Biochemist: The target is the transcriptional activator HlyU from an unclassified Marinobacterium.

Target sequence: MIEFIKKLLRSDPVEEPVASEFEYKGFKVSVKPRKVDGGYGVGGMISKEIDGQWLEQPFIRADSMASKEICVEVTMNKAKMTIDQMGDALFSKSGHR

Starting minibinder: SYAEKLAELMEEFLENFPERYVLDDDVDPEEVKRAIRRIFAELVEERGEEDLEFIAFLVLLRVLRRFFPGFSRREILRVILEFFEELERRQ

A model of the two together, with the target as the first chain:
Amino acid sequence: MIEFIKKLLRSDPVEEPVASEFEYKGFKVSVKPRKVDGGYGVGGMISKEIDGQWLEQPFIRADSMASKEICVEVTMNKAKMTIDQMGDALFSKSGHR
Amino acid sequence: SYAEKLAELMEEFLENFPERYVLDDDVDPEEVKRAIRRIFAELVEERGEEDLEFIAFLVLLRVLRRFFPGFSRREILRVILEFFEELERRQ
Repeated sequence: MIEFIKKLLRSDPVEEPVASEFEYKGFKVSVKPRKVDGGYGVGGMISKEIDGQWLEQPFIRADSMASKEICVEVTMNKAKMTIDQMGDALFSKSGHR
Repeated sequence: SYAEKLAELMEEFLENFPERYVLDDDVDPEEVKRAIRRIFAELVEERGEEDLEFIAFLVLLRVLRRFFPGFSRREILRVILEFFEELERRQ
């Protein structure tokens, strides 16, 4: 199964354009509205420099929005809430990265 | 049995996966578990038990598309890949 799925990933090139970037409480947030069935997927990348190293954490939500503009706004708000709730811990729990 | 273990691992994986990214997600874990079991049983009835891992792939694909509409096809495939990588580690 592993090699089968890796082949599917390699055969399906994807563009992930950054629609907005901002800083919040020392974190960088990149907003990436991805086209999905019925709209745009809420998500992006949160990063921060800690002890001289850049740490990155993708965040992806289950929900989608019909409007790209609303998707960007919702993603910004959700990212800020995640940073407020977790702080630096968001880098230590998901994917060990 | 391996079929039962595989169903349990799918439930465990998808139950814990959303909590690593978003705390206020409205996905009901009990609905996800029911969907896993129903789809798995249907596919086993149709295809038999000769390729249970491919059946698990189809189950996860259907469930993720249904309950996580904000995930792209690539993101869904990466999540399923993570499941099989974890399955390999537990063996």

Structural biologist: All structures and effects here are computed, with outcomes judged at the predicted interface rather than measured.

Biochemist: Take binder Leu23 to Pro and Leu81 to Asn. Leu23, in a loop, has no steady target contact; Leu81, in helix 4, packs against target Ile2, Ile5 and Lys6. Is this mutant stickier?

Structural biologist: No, it is predicted to be less sticky, so the starting design remains the incumbent. Pro23 grazes target Arg61, and Asn81 keeps only target Ile5. A small polar group probably suits that greasy patch poorly, though proline may contribute.

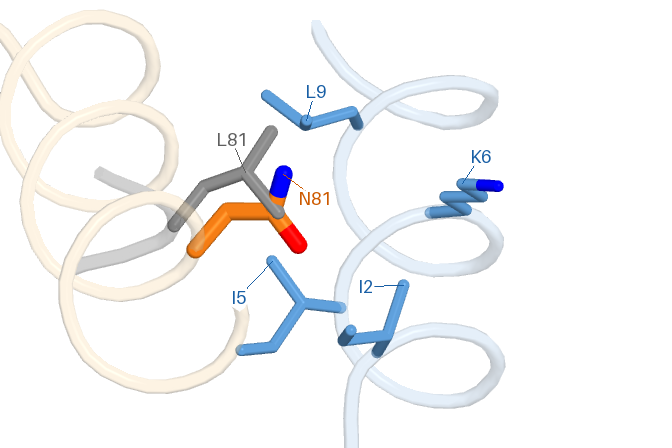
Leu81 to Asn near target Ile2, Ile5 and Lys6, with the old side chain gray, the new orange and target residues blue. Here and below, any dashes link polar atoms that lie close in one sampled model; the description keeps to bonds found in a majority of the models.

Biochemist: Binder Arg78 rests on target Leu9. Is Arg78 to Ser, with Leu81 to Ile, tolerated without loss of affinity?

Structural biologist: Yes, predicted affinity is about unchanged, and the incumbent stays. Ser78 only brushes target Leu9, while Ile81 holds target Ile5 and Lys6. Keeping position 81 hydrophobic seems sufficient.

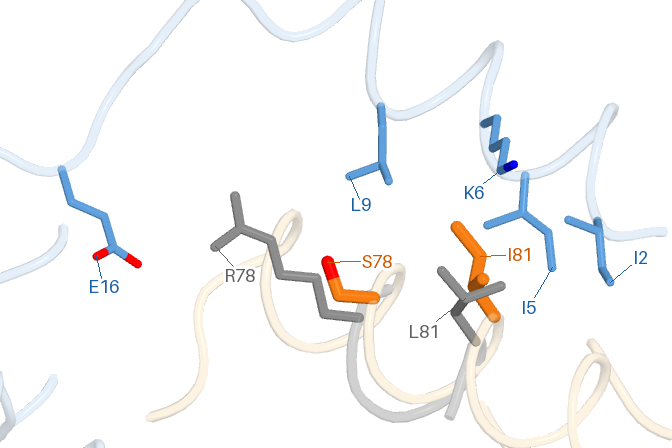
Leu81 to Ile and Arg78 to Ser near target Ile5, Lys6 and Leu9.

Biochemist: Binder Phe54 covers target Met1 and Phe4; binder Phe84 covers target Met1 and Ile5. What would you anticipate from Phe54 to Tyr with Phe84 to Met?

Structural biologist: Essentially no predicted change, so neither is kept. Both new residues retain only target Met1, but binder Ile80 now meets target Ile5, perhaps compensating.

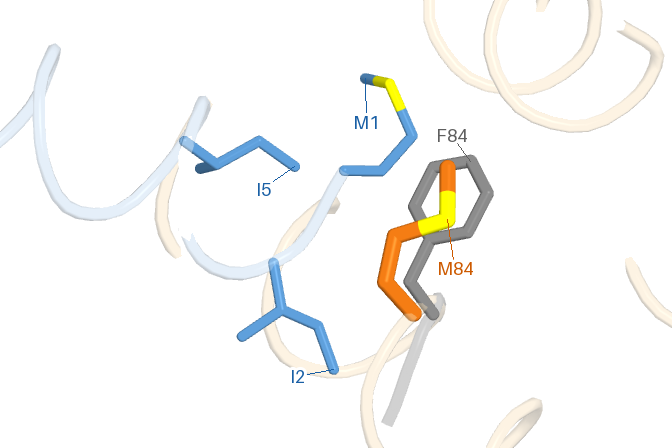
Phe84 to Met beside target Met1, Ile2 and Ile5.

Biochemist: In a binder loop, Phe68 packs against target Ala62, and Pro69 skims target Val36, Ala62 and Ser64. Do Phe68 to Met and Pro69 to Ala weaken or strengthen binding?

Structural biologist: They weaken predicted binding and are dropped. Ala69 gains a backbone hydrogen bond to target Ala62, but Met68 hardly reaches that residue. Lost ring packing or a looser loop could be responsible.

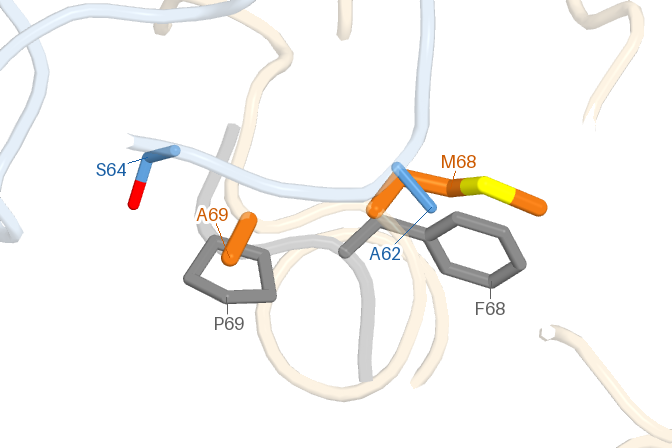
Pro69 to Ala and Phe68 to Met near target Ala62 and Ser64.

Biochemist: How is the thermodynamic favourability of binding affected by Leu64 to Met, Pro69 to Arg and Phe84 to Tyr? Binder Leu64 has no steady target contact.

Structural biologist: It goes up in the prediction, making this the incumbent. Met64 still lacks steady contact, Arg69 grazes target Val36, and Tyr84 covers target Met1 and Ile5 as before. These contacts don't explain the gain.

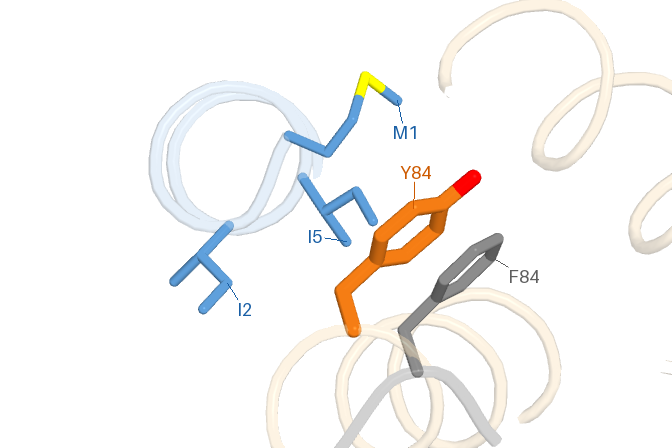
Phe84 to Tyr beside target Met1, Ile2 and Ile5.

Biochemist: Binder Arg20's backbone hydrogen-bonds to target Gln57. Binder Val22 packs against target Gln57 and Phe59, pairing its backbone with target Pro58 and Ile60. Do Arg20 to Ala and Val22 to Thr make it stickier?

Structural biologist: No, less sticky in the model, and both are discarded. Ala20 only skims the target strand, and Thr22 loses steady contact. Threonine resembles valine in shape, so its polarity may hurt, although Ala20 could share the blame.

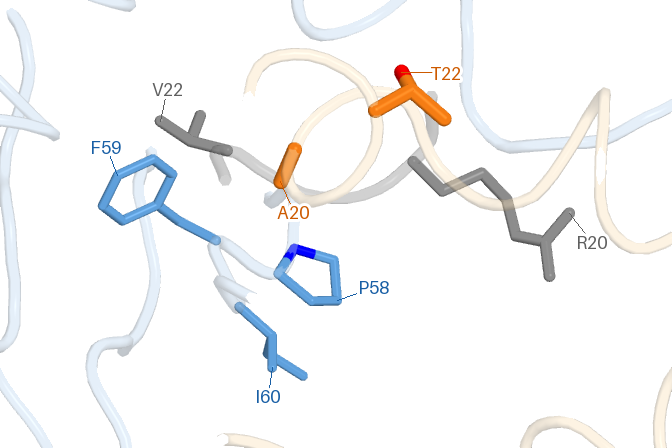
Val22 to Thr and Arg20 to Ala near target Pro58, Phe59 and Ile60, with the old binder laid onto the new pose.

Biochemist: Binder Glu53 grazes target Met1, and binder Arg73 forms a salt bridge with target Asp12. Is Glu53 to Lys, with Arg73 to Asn, tolerated?

Structural biologist: No, predicted affinity is lost, so the incumbent stands. Lys53 still grazes target Met1, but Asn73 scarcely touches target Asp12. Losing that charge pair is a plausible cause, and some strand contacts also shift.

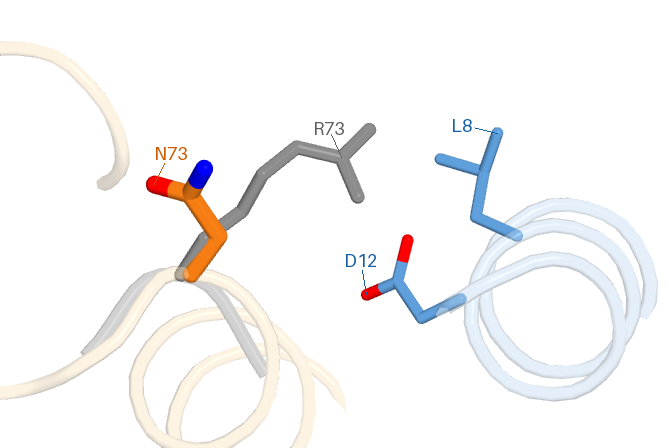
Arg73 to Asn near target Leu8 and Asp12.

Biochemist: Binder Glu19 just brushes target Lys93, and binder Val22 lies along the target strand. What would you anticipate from Glu19 to Asn with Val22 to Ile?

Structural biologist: A predicted improvement, and both carry forward. Asn19 remains peripheral, while Ile22 preserves valine's packing and backbone pairing. Isoleucine keeps the beta branch that favours extended backbones and may fill the space by target Phe59 better, but neither substitution is isolated.

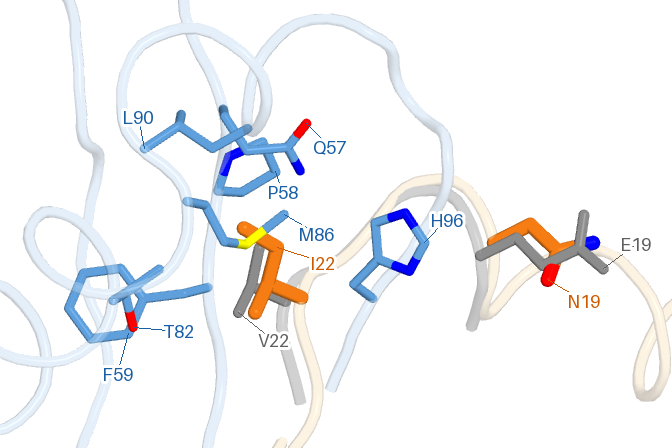
Val22 to Ile and Glu19 to Asn near target Gln57, Pro58 and Phe59.

Biochemist: Consider Arg20 to Lys, Glu75 to Arg and Glu88 to Met. Binder Arg20 bonds to target Gln57, binder Glu75 salt-bridges target Arg34, and binder Glu88 rests on target Ile2. Is binding weakened or strengthened?

Structural biologist: Greatly weakened in the prediction, so all are rejected. The complex cannot be placed reliably, leaving the new contacts unknown. Repulsion between binder Arg75 and target Arg34 is a reasonable suspect.

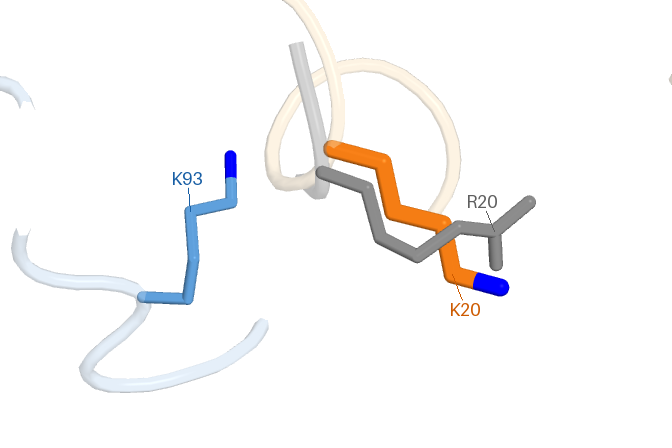
Arg20 to Lys near target Lys93.

Biochemist: Binder Ile22 pairs with the target strand, and binder Phe71 packs against target Ile60. How do Ile22 to Leu and Phe71 to Glu affect the favourability of binding?

Structural biologist: Predicted favourability plunges, and the incumbent remains. No trustworthy arrangement emerges, so explanations are tentative. Glutamate would put charge against a hydrophobic residue, and leucine gives up the beta branch.

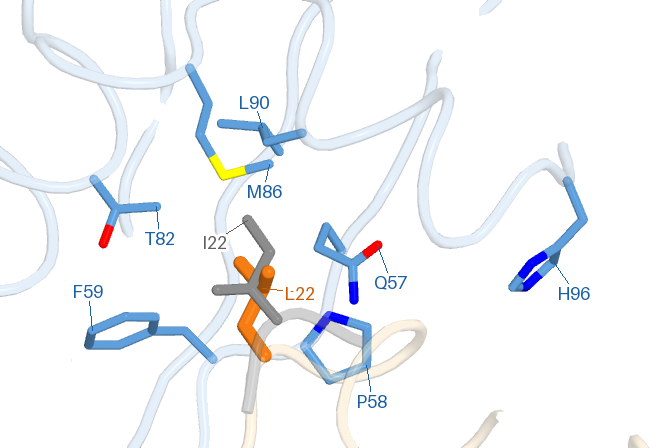
Ile22 to Leu near target Gln57, Pro58 and Phe59.

Biochemist: Binder Phe57, in helix 3, covers target Met1, Phe4 and Ile5, while binder Glu88 meets target Ile2. Do Phe57 to Thr and Glu88 to Leu make it stickier?

Structural biologist: No, it is modelled as less sticky and set aside. Leu88 keeps target Ile2, but Thr57 only grazes target Met1, and binder Phe54 loses its packing too. The large ring probably seats the target's N-terminal helix.

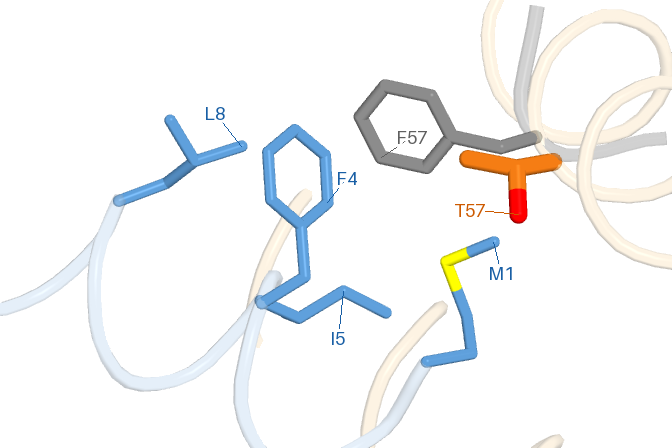
Phe57 to Thr near target Met1, Phe4 and Ile5.

Biochemist: Binder Arg74 hydrogen-bonds to the backbone of target Leu9 and Asp12; binder Tyr84 covers target Met1 and Ile5. Is Arg74 to Asn, with Tyr84 to Phe, tolerated?

Structural biologist: Yes, with predicted affinity about level, so the incumbent stays. Asn74 touches both former partners and hydrogen-bonds to target Asp12, while Phe84 packs as tyrosine does. Neither the charge at 74 nor the hydroxyl at 84 appears essential.

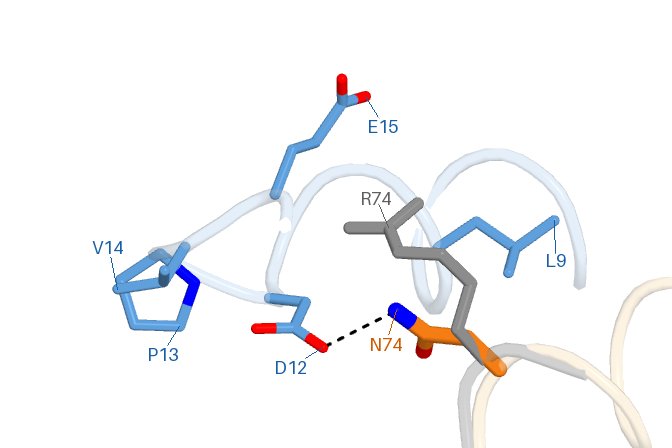
Arg74 to Asn near target Leu9, Asp12 and Val14.

Biochemist: What would you anticipate from Phe57 to Val, Arg69 to Gln and Glu85 to Asn? Binder Phe57 covers the target's N-terminal helix, binder Arg69 lacks steady contact, and binder Glu85 rests on target Ile2.

Structural biologist: A large predicted decline, so none is kept. Gln69 gains a backbone bond to target Ala62, but Asn85 loses contact and Val57 hardly reaches target Met1. Valine retreats as threonine does, suggesting that position 57 needs bulk as well as hydrophobicity.

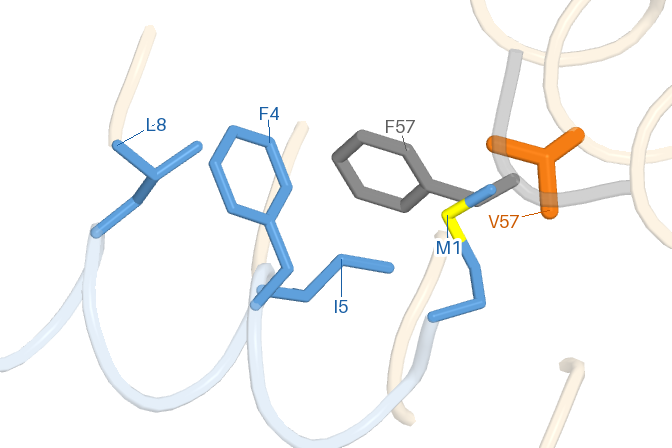
Phe57 to Val near target Met1, Phe4 and Ile5.

Biochemist: Binder Phe17, in helix 1, and Val79, in helix 4, have no steady target contacts. Do Phe17 to Leu and Val79 to Leu weaken or strengthen binding?

Structural biologist: They strengthen predicted binding, giving a new incumbent. Neither leucine makes steady target contact, so the interface offers no explanation. Leucine favours helices and might improve the binder's own packing.

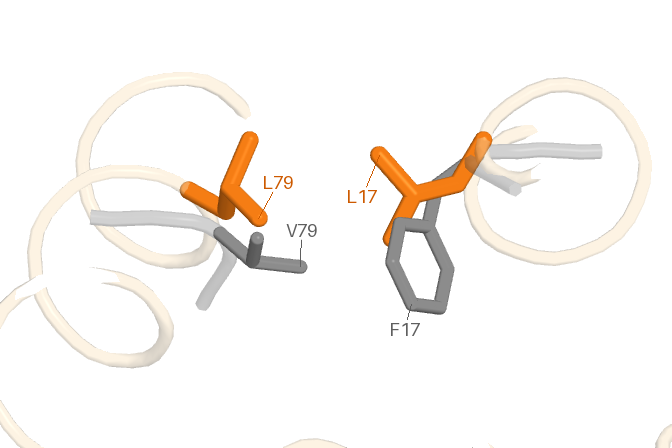
Phe17 to Leu and Val79 to Leu, with no target residue close enough to draw.

Biochemist: Binder Leu23 now packs against target Ile60, and binder Gly70's backbone bonds to target Arg34. How is favourability affected by Leu23 to Ile, Gly70 to Ala and Tyr84 to Phe?

Structural biologist: It falls steeply in the model, and the mutant is dropped. All keep their contacts, and Ala70 also presses against target Ile60 and Arg61. However, the salt bridges from binder Arg65 to target Asp37 and binder Arg73 to target Asp12 disappear. The added methyl may displace the loop.

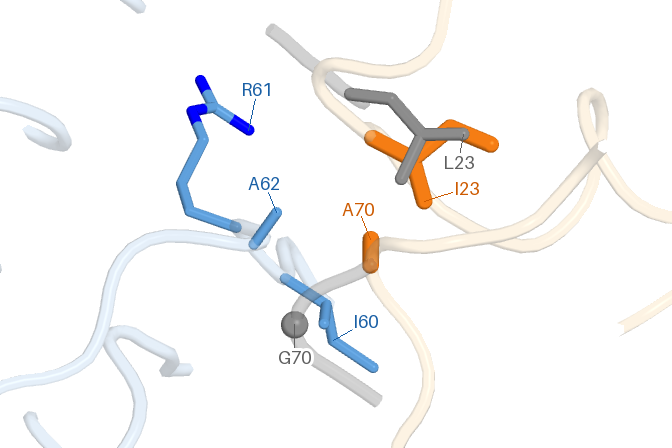
Gly70 to Ala and Leu23 to Ile near target Ile60, Arg61 and Ala62.

Biochemist: Binder Ser72 skims target Arg34, Lys35 and Val36, and binder Glu85 rests on target Ile2. Do Ser72 to Gly and Glu85 to Phe make it stickier?

Structural biologist: No, far less sticky by prediction, so the incumbent holds. Phe85 keeps target Ile2, but Gly72 no longer brushes target Arg34, and binder Glu75 loses its salt bridge there. Serine may steady the start of helix 4.

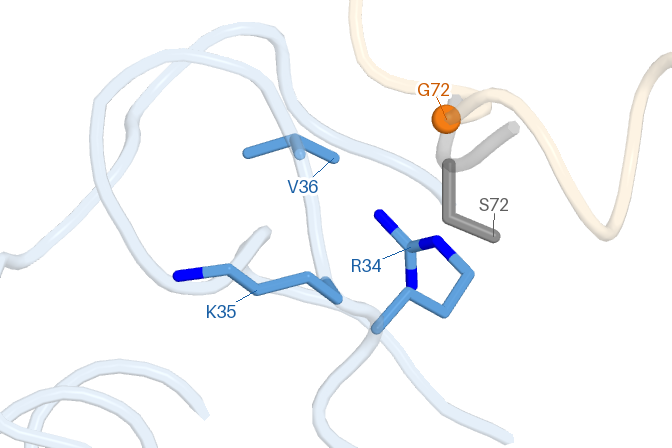
Ser72 to Gly near target Arg34, Lys35 and Val36.

Biochemist: Are Leu23 to Val, Asp24 to Glu and Arg74 to Ile tolerated? Binder Leu23 meets target Ile60. Binder Asp24 salt-bridges target Arg61 and hydrogen-bonds to target Ala62's backbone; binder Arg74 hydrogen-bonds to target Leu9 and salt-bridges target Asp12.

Structural biologist: No, much predicted affinity is lost, and all are rejected. Val23 scarcely reaches target Ile60, and Glu24 keeps its salt bridge but loses the hydrogen bond. Ile74 merely rests on target Asp12; unlike asparagine, its side chain cannot hydrogen-bond, which may matter.

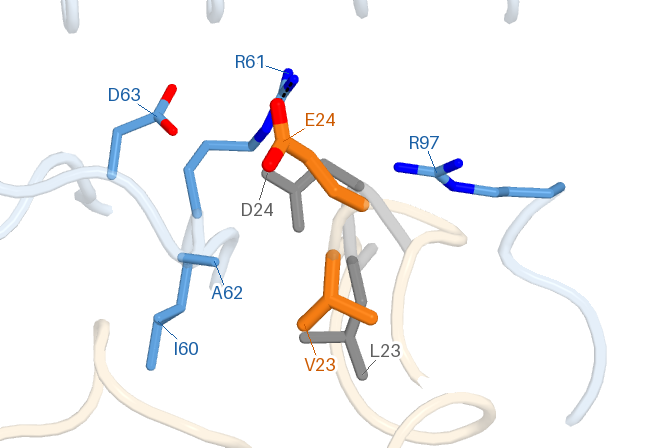
Asp24 to Glu and Leu23 to Val near target Ile60, Arg61 and Ala62.

Biochemist: Binder Leu77 packs against target Leu8 and Leu9, binder Arg78 against target Leu9, and binder Tyr84 against target Met1 and Ile5. What would you anticipate from Leu77 to Asn, Arg78 to Lys and Tyr84 to Phe?

Structural biologist: A predicted decline, leaving the incumbent in place. Asn77 loses target Leu8, Lys78 loses contact, and Phe84 trades target Met1 for Ile2. Since serine at 78 and phenylalanine at 84 appear in neutral mutants, the polar Asn77 is the likeliest cause.

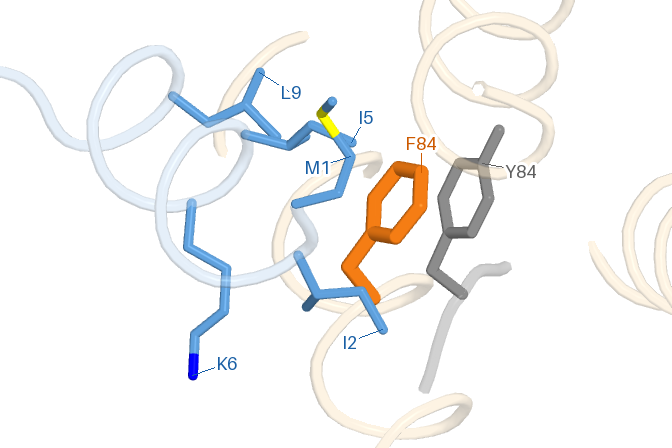
Tyr84 to Phe near target Met1, Ile2 and Ile5.

Biochemist: Which design is best overall?

Structural biologist: The incumbent carrying Leu17, Asn19, Ile22, Met64, Arg69, Leu79 and Tyr84. It is predicted to bind far better than the start, with a confidently modelled interface.

Final sequence: SYAEKLAELMEEFLENLPNRYILDDDVDPEEVKRAIRRIFAELVEERGEEDLEFIAFLVLLRVMRRFFRGFSRREILRLILEFYEELERRQ

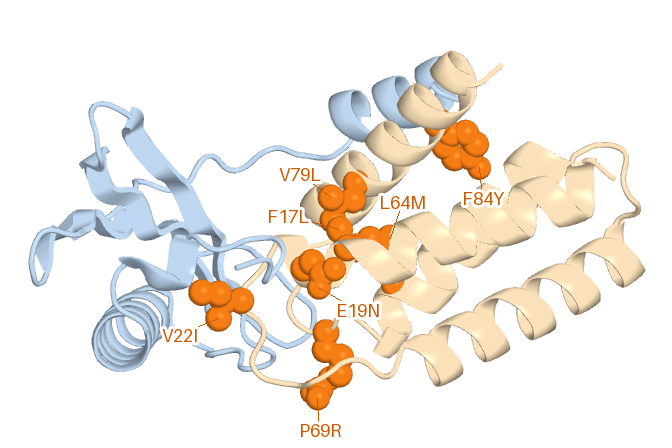
The final complex, target pale blue and binder pale orange, with side chains that differ from the start as orange spheres.

Biochemist: What does this target want from a binder?

Structural biologist: The predictions favour hydrophobic cover for the target's N-terminal helix: a large ring at binder position 57, aliphatic residues at 77 and 81, and bulky, more interchangeable ones at 54 and 84. Along the target strand, they favour binder Ile22 with its backbone pairing, and Leu23 and Phe71 against target Ile60.

Around these, they favour complementary charges: binder Asp24 with target Arg61, binder Arg65 with target Asp37, binder Arg73 with target Asp12, and binder Glu75 with target Arg34. Binder position 74 seems to need a hydrogen-bonding side chain.

They disfavour shrinking binder Phe57, placing polar groups on the hydrophobic patches, reversing the charge at 75, and altering binder Gly70 or Ser72. Because the substitutions come in groups, each of these preferences is an inference.